User: What surface of the target does this binder cover?

Expert: It covers a largely hydrophobic face formed by beta strands and neighbouring loops of a bacterial DUF1934 domain-containing protein. The design is a 72-residue helical minibinder.

User: Here are the starting sequences.

Target: MNKANNSHNTEITICSTQHDISEETTETVYTGEYRFLAGTHIISYDEYFQEEGNIPSKTTSLVKINENFIHIAKKGTITTQMHFDPCKTYQGNYQTPFGSFAMLIDTEQISVSEQENEIKADFKYHLSLNHCPVSRYTIQIRIKK

Binder: MKRRRRRRNENEEVKMELIEKAKKRQSKKVAAMLYILFQLPGFNASPEQAEKLFEYVSKKFGKKDGEEEEKQ

Co-folded model of the target and the binder:
């Protein structure tokens, strides 16, 4: 039996705190699409980013959330993946116009809760670039259903 | 009546200025680090936050020029 193939526009809020740099929390609100598929919450949203020169570029982010992991993939000007799993260190390669970096992500914990009108995911991670520790982060993703 | 706050593109312009500043005054590595760090999930910094991050990265990972290099 096929699930109802409903995706719908929603509001996504992502809060980030960089603990070793400041105590300030940044909050970004996106309008995107939400669907639930095979036990996983799936969200997509666009970001517009101005690189060198005159032409704005677009990056589409795809976020997958379940009890075991959070996965964020970006495609567009930058193509990268970040995987947050408390059970293993994730290693990726991050390409930039100025060079590439090995990215390591160590995830401390993930908490996913679902309320009537909102899905909330909280997680903490440590970031290293080229084996140099950068900072610790606390992230909260809220999705209006 | 007070003007509404403007958020669009102003933050992106500051980020790009800081990346270019890092490229010119420090290194491509610091510029690449800023590029990555400005794009982490949910991190859409205000100009002040972006400048703090620039200073942090520059201080911690940047400048080793100006010190005498070891000779081989």
């Amino acid at each position: 039996m096929n699930k109802a193939n409903n995706s719908h526009n929603t509001e996504i809020t992502i809060c980030s705190t960089q603990h070793d740099i400041s105590e300030e929390t940044t909050e970004t609100v996106y309008t995107g699409e939400y669907r639930f598929l095979a036990g996983t919450h799936i969200i997509s949203y666009d970001e517009y980013f101005q690189e060198e020169g005159n032409i704005p570029s677009k990056t589409t982010s795809l976020v997958k959330i379940n009890e075991n992991f959070i996965h964020i993939a970006k495609k567009g000007t930058i193509t990268t993946q970040m995987h947050f799993d408390p059970c293993k260190t994730y290693q990726g390669n991050y390409q930039t116009p100025f060079g590439s970096f090995a990215m390591l992500i160590d995830t401390e914990q993930i908490s996913v809760s679902e309320q009537e009108n909102e899905i909330k995911a909280d997680f903490k991670y440590h970031l290293s670039l080229n084996h140099c520790p950068v900072s610790r982060y606390t992230i909260q993703i809220r999705i209006k259903k | 009546m007070k003007r509404r706050r403007r958020r669009r593109n102003e933050n992106e312009e500051v980020k790009m200025e800081l990346i270019e500043k890092a490229k010119k005054r420090q290194s491509k590595k610091v510029a690449a680090m800023l590029y990555i760090l400005f794009q982490l999930p949910g991190f859409n910094a205000s100009p002040e936050q972006a400048e703090k991050l620039f200073e942090y990265v520059s201080k911690k990972f940047g400048k080793k020029d100006g010190e005498e290099e070891e000779k081989q």

How do they fit together?

Expert: The binder's first two helices meet target Phe98, and the second also lies against target Tyr94, Thr96 and Phe101. The following loop, including binder Leu40 and Pro41, crosses the strands around target Met82. The third helix reaches target Ile21 and Val134. All structures and binding outcomes here are computed by a model, not measured.

User: Should the binder mutation Ala32Gly be considered a gain-of-binding variant?

Expert: Yes, it is predicted to gain binding, and it becomes the working design. Alanine in the second helix rests against target Phe98 and Phe101, whereas glycine only grazes them and Thr96. Glycine usually destabilises a helix, but removing the methyl may relieve crowding against these rings.

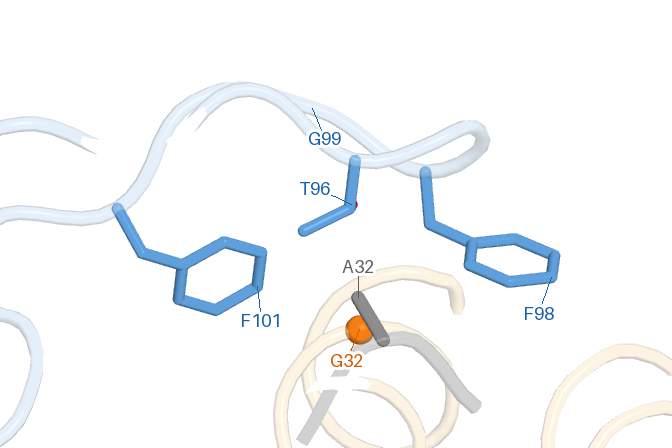
Ala32Gly near target Thr96, Phe98 and Phe101, with the old side chain gray, the new one orange and target residues blue. Throughout, dashed lines are the polar contacts of just the one model drawn; only those that persist from model to model count as bonds in the text.

User: Is the Ala45Tyr variant predicted to be the better binder here?

Expert: No, it is predicted comparable, so it is not kept. This loop alanine has no lasting contact, while tyrosine touches and hydrogen-bonds to target Gln18. Binder Gly42 trades its backbone hydrogen bond to target Thr26 for one to Ser16. Extra contacts need not bring a net benefit.

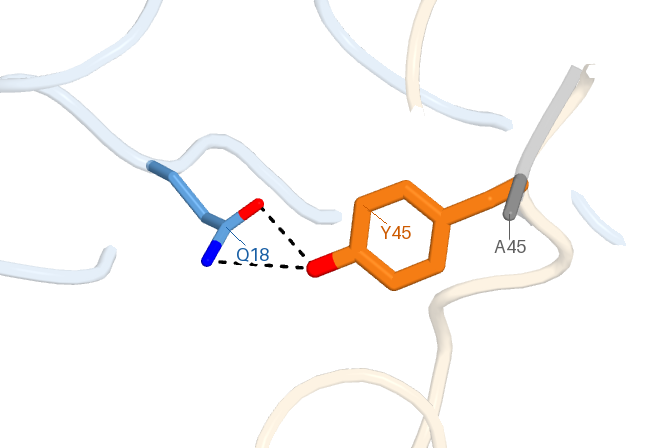
Ala45Tyr beside target Gln18.

User: Characterise the effect of Tyr35Phe+Gln72Asn on binding to the target.

Expert: Neutral: predicted binding is unaltered. In the second helix, phenylalanine keeps tyrosine's contacts with target Thr96, Pro97 and Phe98 and adds Ile78 and Tyr94, suggesting that the hydroxyl is dispensable. Binder position 72, the chain's end, stays free of the target.

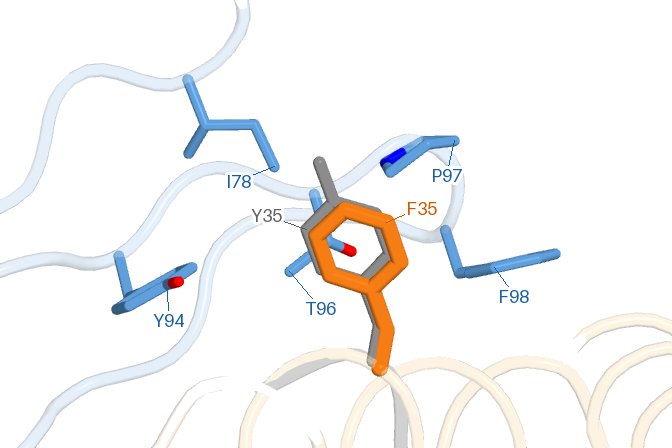
Tyr35Phe among target Ile78, Tyr94, Thr96, Pro97 and Phe98.

User: How does Gly32Gln+Gln49Asn look for binding?

Expert: Poor; modelled binding deteriorates, so binder Gly32 stays. Glutamine there lies against target Phe98 and Phe101 and hydrogen-bonds to the Phe98 backbone. In the third helix, the shorter Asn49 loses glutamine's hydrogen bond to target Glu24 and only brushes Thr26. Crowding at 32 would fit the earlier glycine result, but either mutation could be responsible.

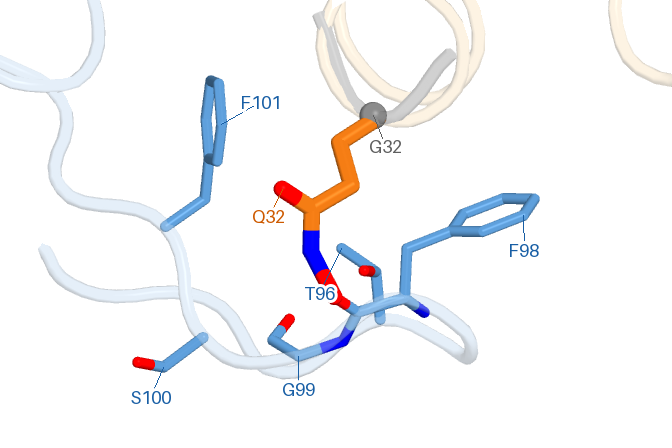
Gly32Gln near target Thr96, Phe98 and Phe101.

User: Should Arg3Val be considered a gain-of-binding variant?

Expert: No, the prediction is neutral. Neither side chain holds on to the target from this spot in the binder's N-terminal tail. A salt bridge from binder Arg8 to target Glu47 disappears at no evident cost.

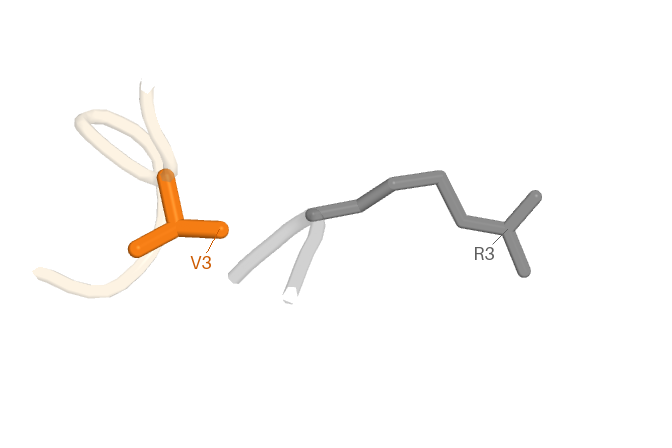
Arg3Val, with the old binder laid onto the new pose and no target residue close enough to draw.

User: Is Arg4Tyr predicted to be the better binder?

Expert: No, it is predicted comparable. Like the arginine, the aromatic ring finds no stable partner from the tail. The binder's Arg8 salt bridge drops out again.

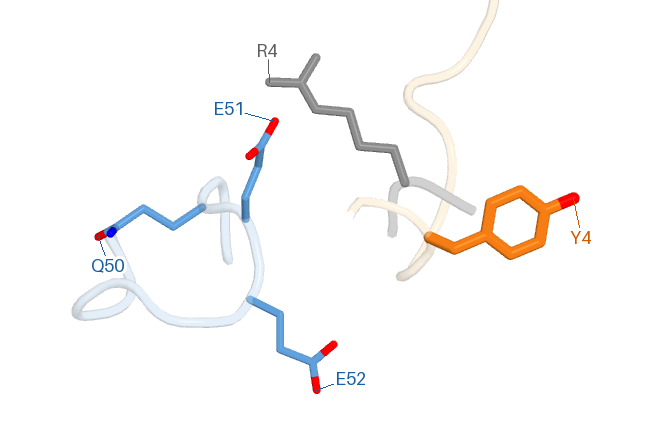
Arg4Tyr with target Gln50, Glu51 and Glu52.

User: Characterise the effect of Gln72Asn alone.

Expert: Neutral: computed binding is unaltered, with neither amide engaging the target. This suggests it was not masking an effect of Tyr35Phe. The binder's Arg8 bridge vanishes even with this change at the opposite end of the chain, so it looks fragile.

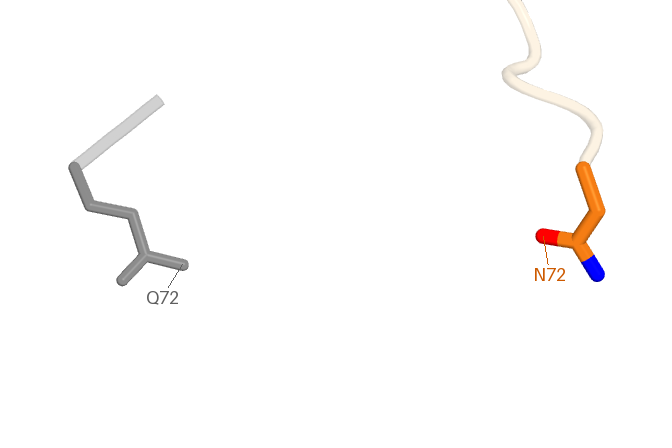
Gln72Asn, with the old binder overlaid on the new pose and no target residue near enough to show.

User: How does Ala31Lys look for binding?

Expert: Poor; predicted binding deteriorates. Both side chains touch target Phe98 from the second helix, so the contacts do not explain the loss. A long, charged residue may be harder to accommodate beside that ring than a methyl group.

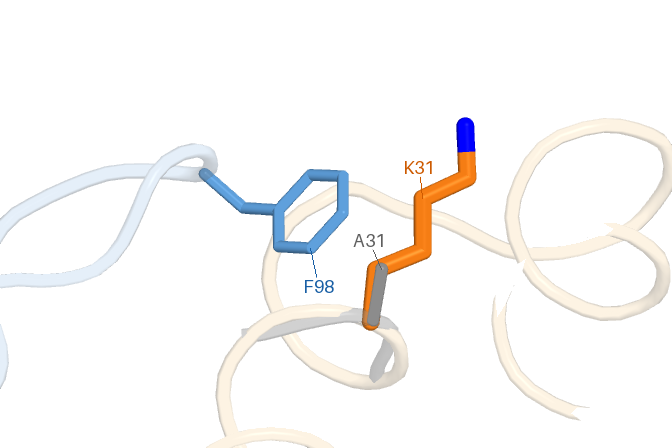
Ala31Lys beside target Phe98.

User: Should Leu40Tyr be considered a gain-of-binding variant?

Expert: No, it is predicted to lose binding. The loop leucine nestles among target Met82, Leu127 and Tyr137. Tyrosine keeps Met82 and reaches Tyr125 but gives up the other two, and binder Gly42 loses its hydrogen bond to target Thr26. A flat ring with a polar tip probably fits this hydrophobic site less well.

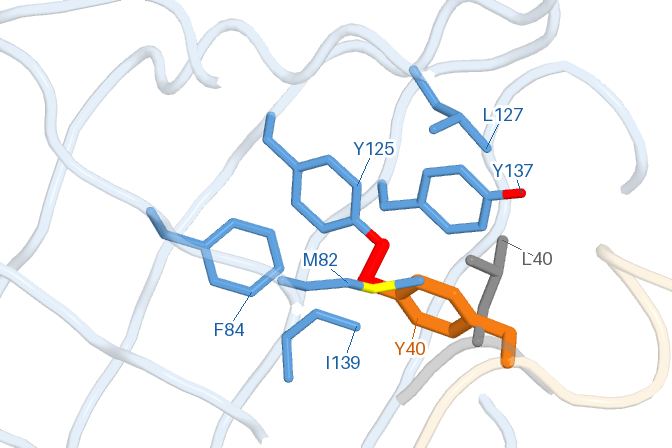
Leu40Tyr among target Met82, Tyr125, Leu127 and Tyr137.

User: Is the Ala31Ser+Leu40Met variant predicted to be the better binder?

Expert: No, it is predicted worse. Serine still touches target Phe98. Methionine retains target Met82 and Leu127 but exchanges Tyr137 for Tyr125, while binder Pro41 gains a backbone hydrogen bond to target Ser16. Polarity at 31 or altered shape at 40 could be the cost; this trial cannot separate them.

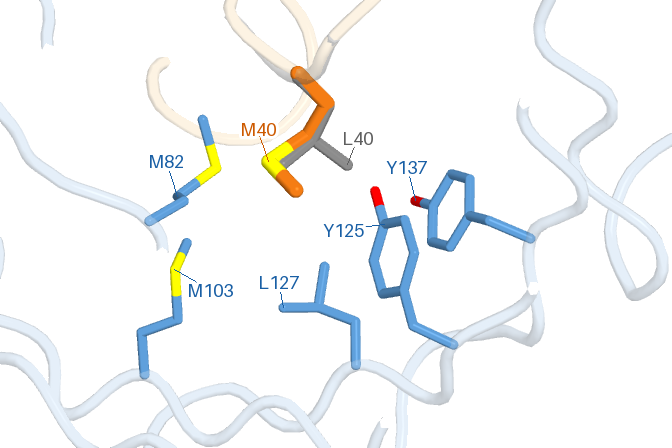
Leu40Met among target Met82, Tyr125, Leu127 and Tyr137.

User: Characterise the effect of Arg6Asn+Gly42Ser.

Expert: Unfavourable: modelled binding suffers. Binder position 6 remains unengaged. Serine loses glycine's backbone hydrogen bond to target Thr26 and only skims Met82 and Tyr125. Binder Leu40 shifts from target Leu127 toward Met103, and binder Met33 leaves target Phe101. A polar group in these hydrophobic surroundings may unsettle the loop, though serine is not tested alone.

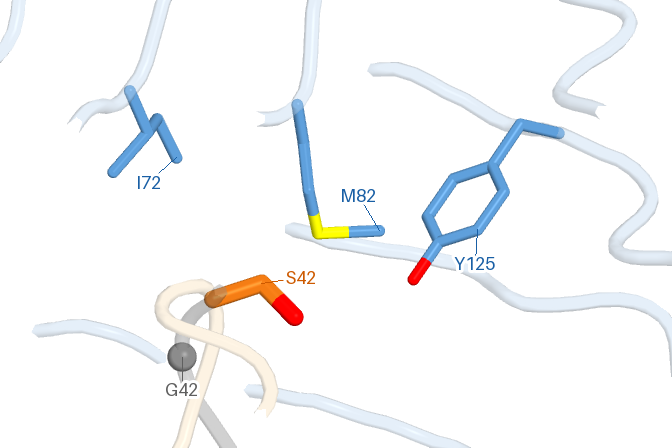
Gly42Ser near target Ile72, Met82 and Tyr125, with the old binder laid onto the new pose.

User: How does Glu69Leu look for binding?

Expert: Unremarkable, with predicted binding unchanged. Neither residue settles against the target from the binder's C-terminal tail, so the added hydrophobicity has no evident partner there.

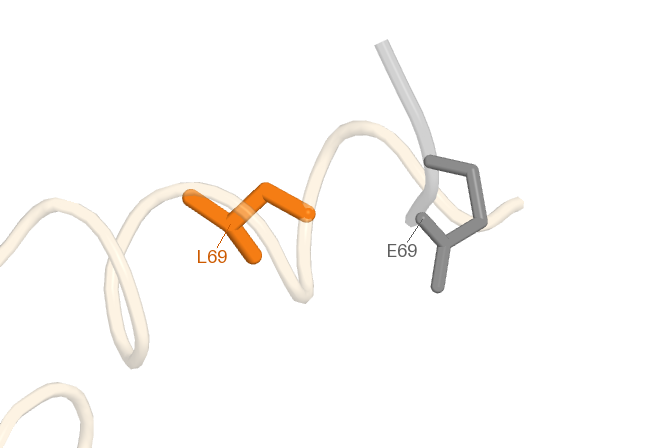
Glu69Leu, with the old binder superposed on the new pose and no target residue within drawing range.

User: Should Phe43Leu be considered a gain-of-binding variant?

Expert: No, predicted binding is neutral. Leucine preserves this loop position's contact with target Gln18 and adds Ser16, so an aromatic ring seems unnecessary. A salt bridge between binder Lys52 and target Glu24 goes without a net penalty.

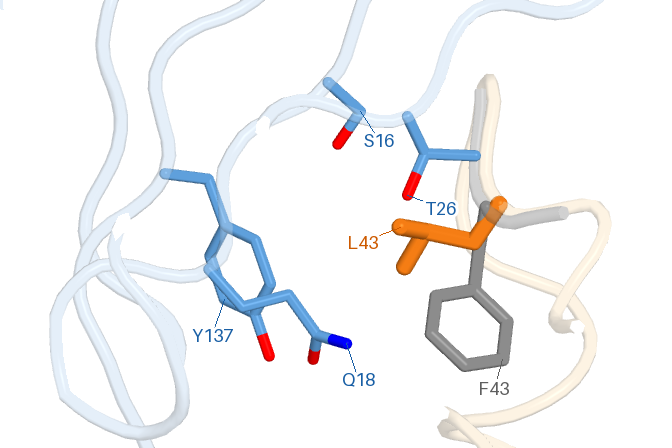
Phe43Leu near target Ser16, Gln18, Thr26 and Tyr137.

User: Is Arg6Asp predicted to be the better binder?

Expert: No, it is predicted comparable. Neither residue makes a persistent contact, and even charge reversal is tolerated. That points toward Gly42Ser as the likelier culprit in the earlier pair.

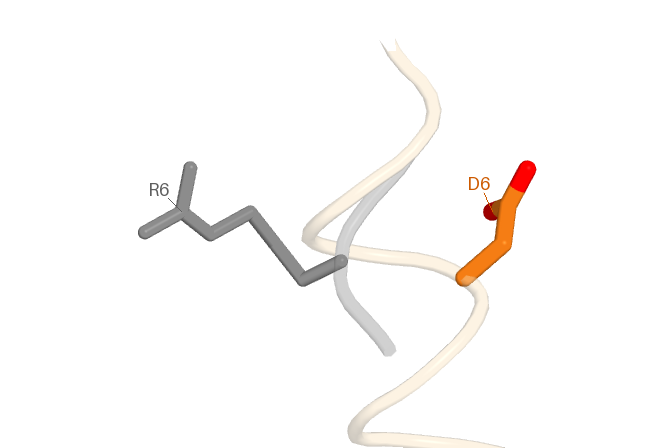
Arg6Asp, with the old binder overlaid on the new pose and no target residue close enough to draw.

User: Characterise the effect of Gln49Leu+Leu53Tyr.

Expert: Neutral: computed binding is unaltered. Binder Leu49 cannot make glutamine's hydrogen bond to target Glu24 and only grazes Ser22, Glu24 and Thr26. Binder Tyr53 keeps leucine's contact with target Ile21 and reaches Gln18, which binder Phe43 leaves. This part of the third helix seems tolerant, although opposing effects could cancel.

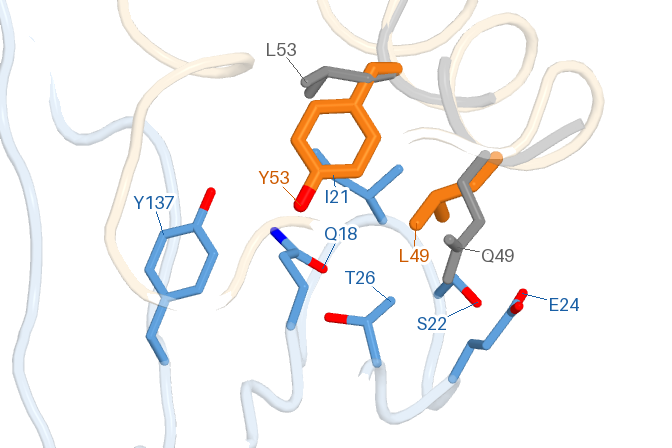
Gln49Leu+Leu53Tyr near target Gln18, Ile21, Ser22, Glu24 and Thr26.

User: How does Ile36Trp look for binding?

Expert: Poor; predicted binding deteriorates. From the second helix, isoleucine contacts target Thr96, Phe101 and Leu129. Tryptophan keeps Leu129 and spreads to Met82, Tyr94, Met103 and Leu127, but leaves Thr96 and Phe101. The large ring probably disturbs a snug fit despite touching more of the target.

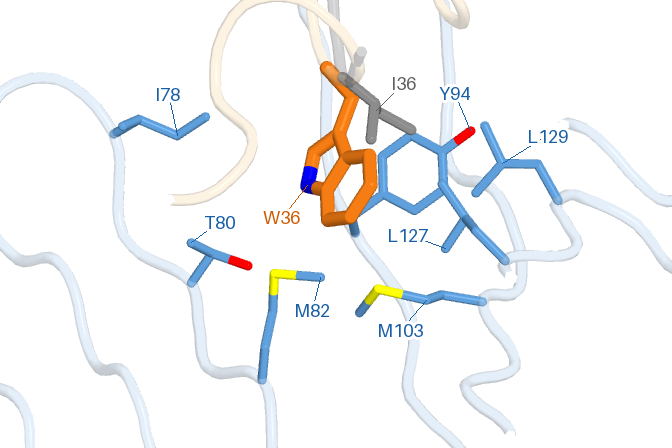
Ile36Trp among target Met82, Tyr94, Met103, Leu127 and Leu129.

User: Should Leu40Ile be considered a gain-of-binding variant?

Expert: No, it is predicted to lose binding. Isoleucine keeps target Met82 and Tyr137 but misses Leu127, and binder Gly42 loses its bond to target Thr26. The isomers differ in where they branch, so shape appears to matter. Every replacement tried at 40 gives up target Leu127, Tyr137 or both.

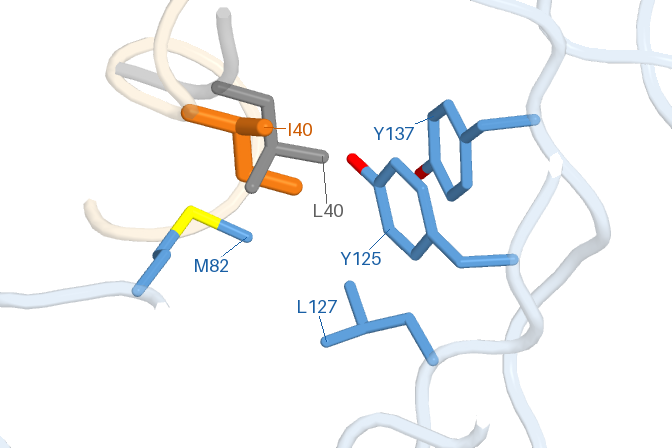
Leu40Ile among target Met82, Tyr125, Leu127 and Tyr137.

User: Is the Asn9Ala+Glu12Gln variant predicted to be the better binder?

Expert: No, it is predicted comparable. Binder position 9 only brushes target Gln50 either way. In the first helix, glutamine rests more fully against target Phe49 than glutamate does, apparently too peripheral a change to matter.

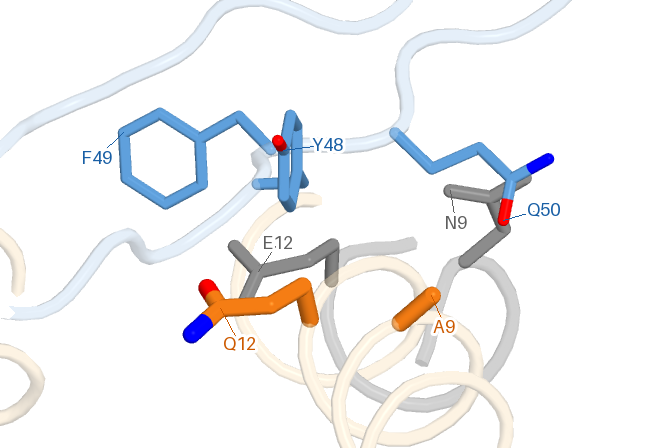
Asn9Ala+Glu12Gln near target Tyr48, Phe49 and Gln50.

User: Characterise the effect of Gly42Leu+Leu53Ala.

Expert: Favourable: predicted binding improves, and both mutations enter the working design. Where glycine offers only a backbone hydrogen bond to target Thr26, leucine reaches target Ile14, Ile72, Ile139 and Ile141, and its backbone bonds to Ser16. Binder Phe43 gains target Ser16 and Tyr137, while binder Ala53 keeps leucine's contact with target Ile21. Filling an isoleucine-lined pocket, which glycine and serine leave unfilled, is the likely explanation, but neither mutation is isolated.

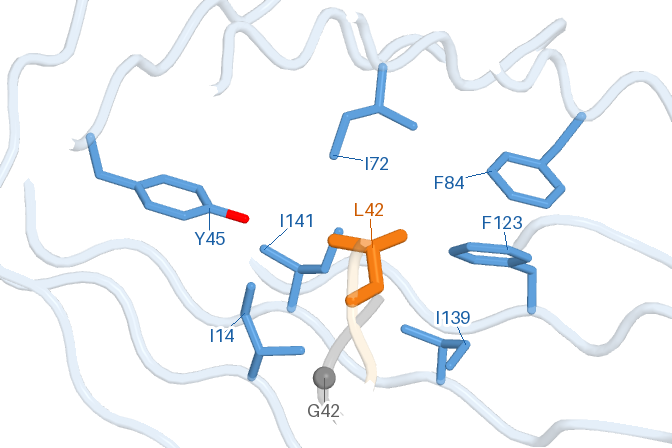
Gly42Leu among target Ile14, Ile72, Ile139 and Ile141.

User: Which design is best overall?

Expert: The one carrying Ala32Gly+Gly42Leu+Leu53Ala. It is predicted to bind better than the starting design, and its interface is modelled with confidence.

Its sequence is: MKRRRRRRNENEEVKMELIEKAKKRQSKKVAGMLYILFQLPLFNASPEQAEKAFEYVSKKFGKKDGEEEEKQ

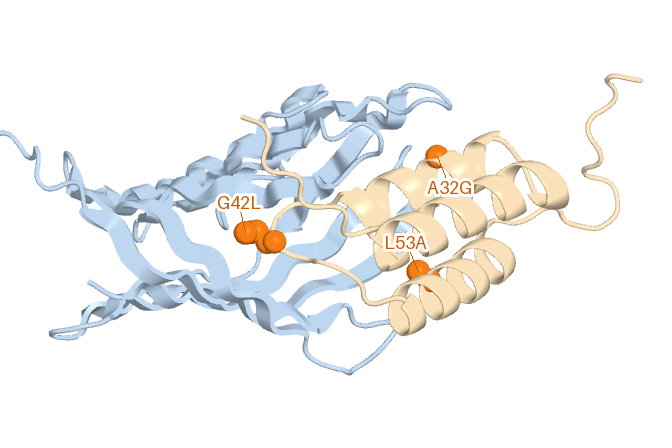
The whole final complex, with the target pale blue, the binder pale orange and side chains that differ from the start as orange spheres.

User: What does this target want from a binder?

Expert: The predictions favour well-fitted aliphatic side chains across its strands: binder Ile36 against target Phe101 and Leu129, binder Leu40 among target Met82, Leu127 and Tyr137, and probably binder Leu42 in the isoleucine pocket. Beside target Phe98, they favour small residues, alanine at binder position 31 and glycine at 32, with either tyrosine or phenylalanine at 35. Binder Pro41, Tyr56 and Phe61 also contribute contacts, the latter two around target Val134, though none is varied.

Binder position 43 accepts phenylalanine or leucine, and 49 and 53 appear permissive. The tail mutations and peripheral salt bridges make little apparent difference. The predictions argue against lysine at 31, tryptophan at 36 and the tested replacements for leucine at 40, and more tentatively against glutamine at 32 and serine at 42. They favour matching each hydrophobic site's shape over simply adding contacts.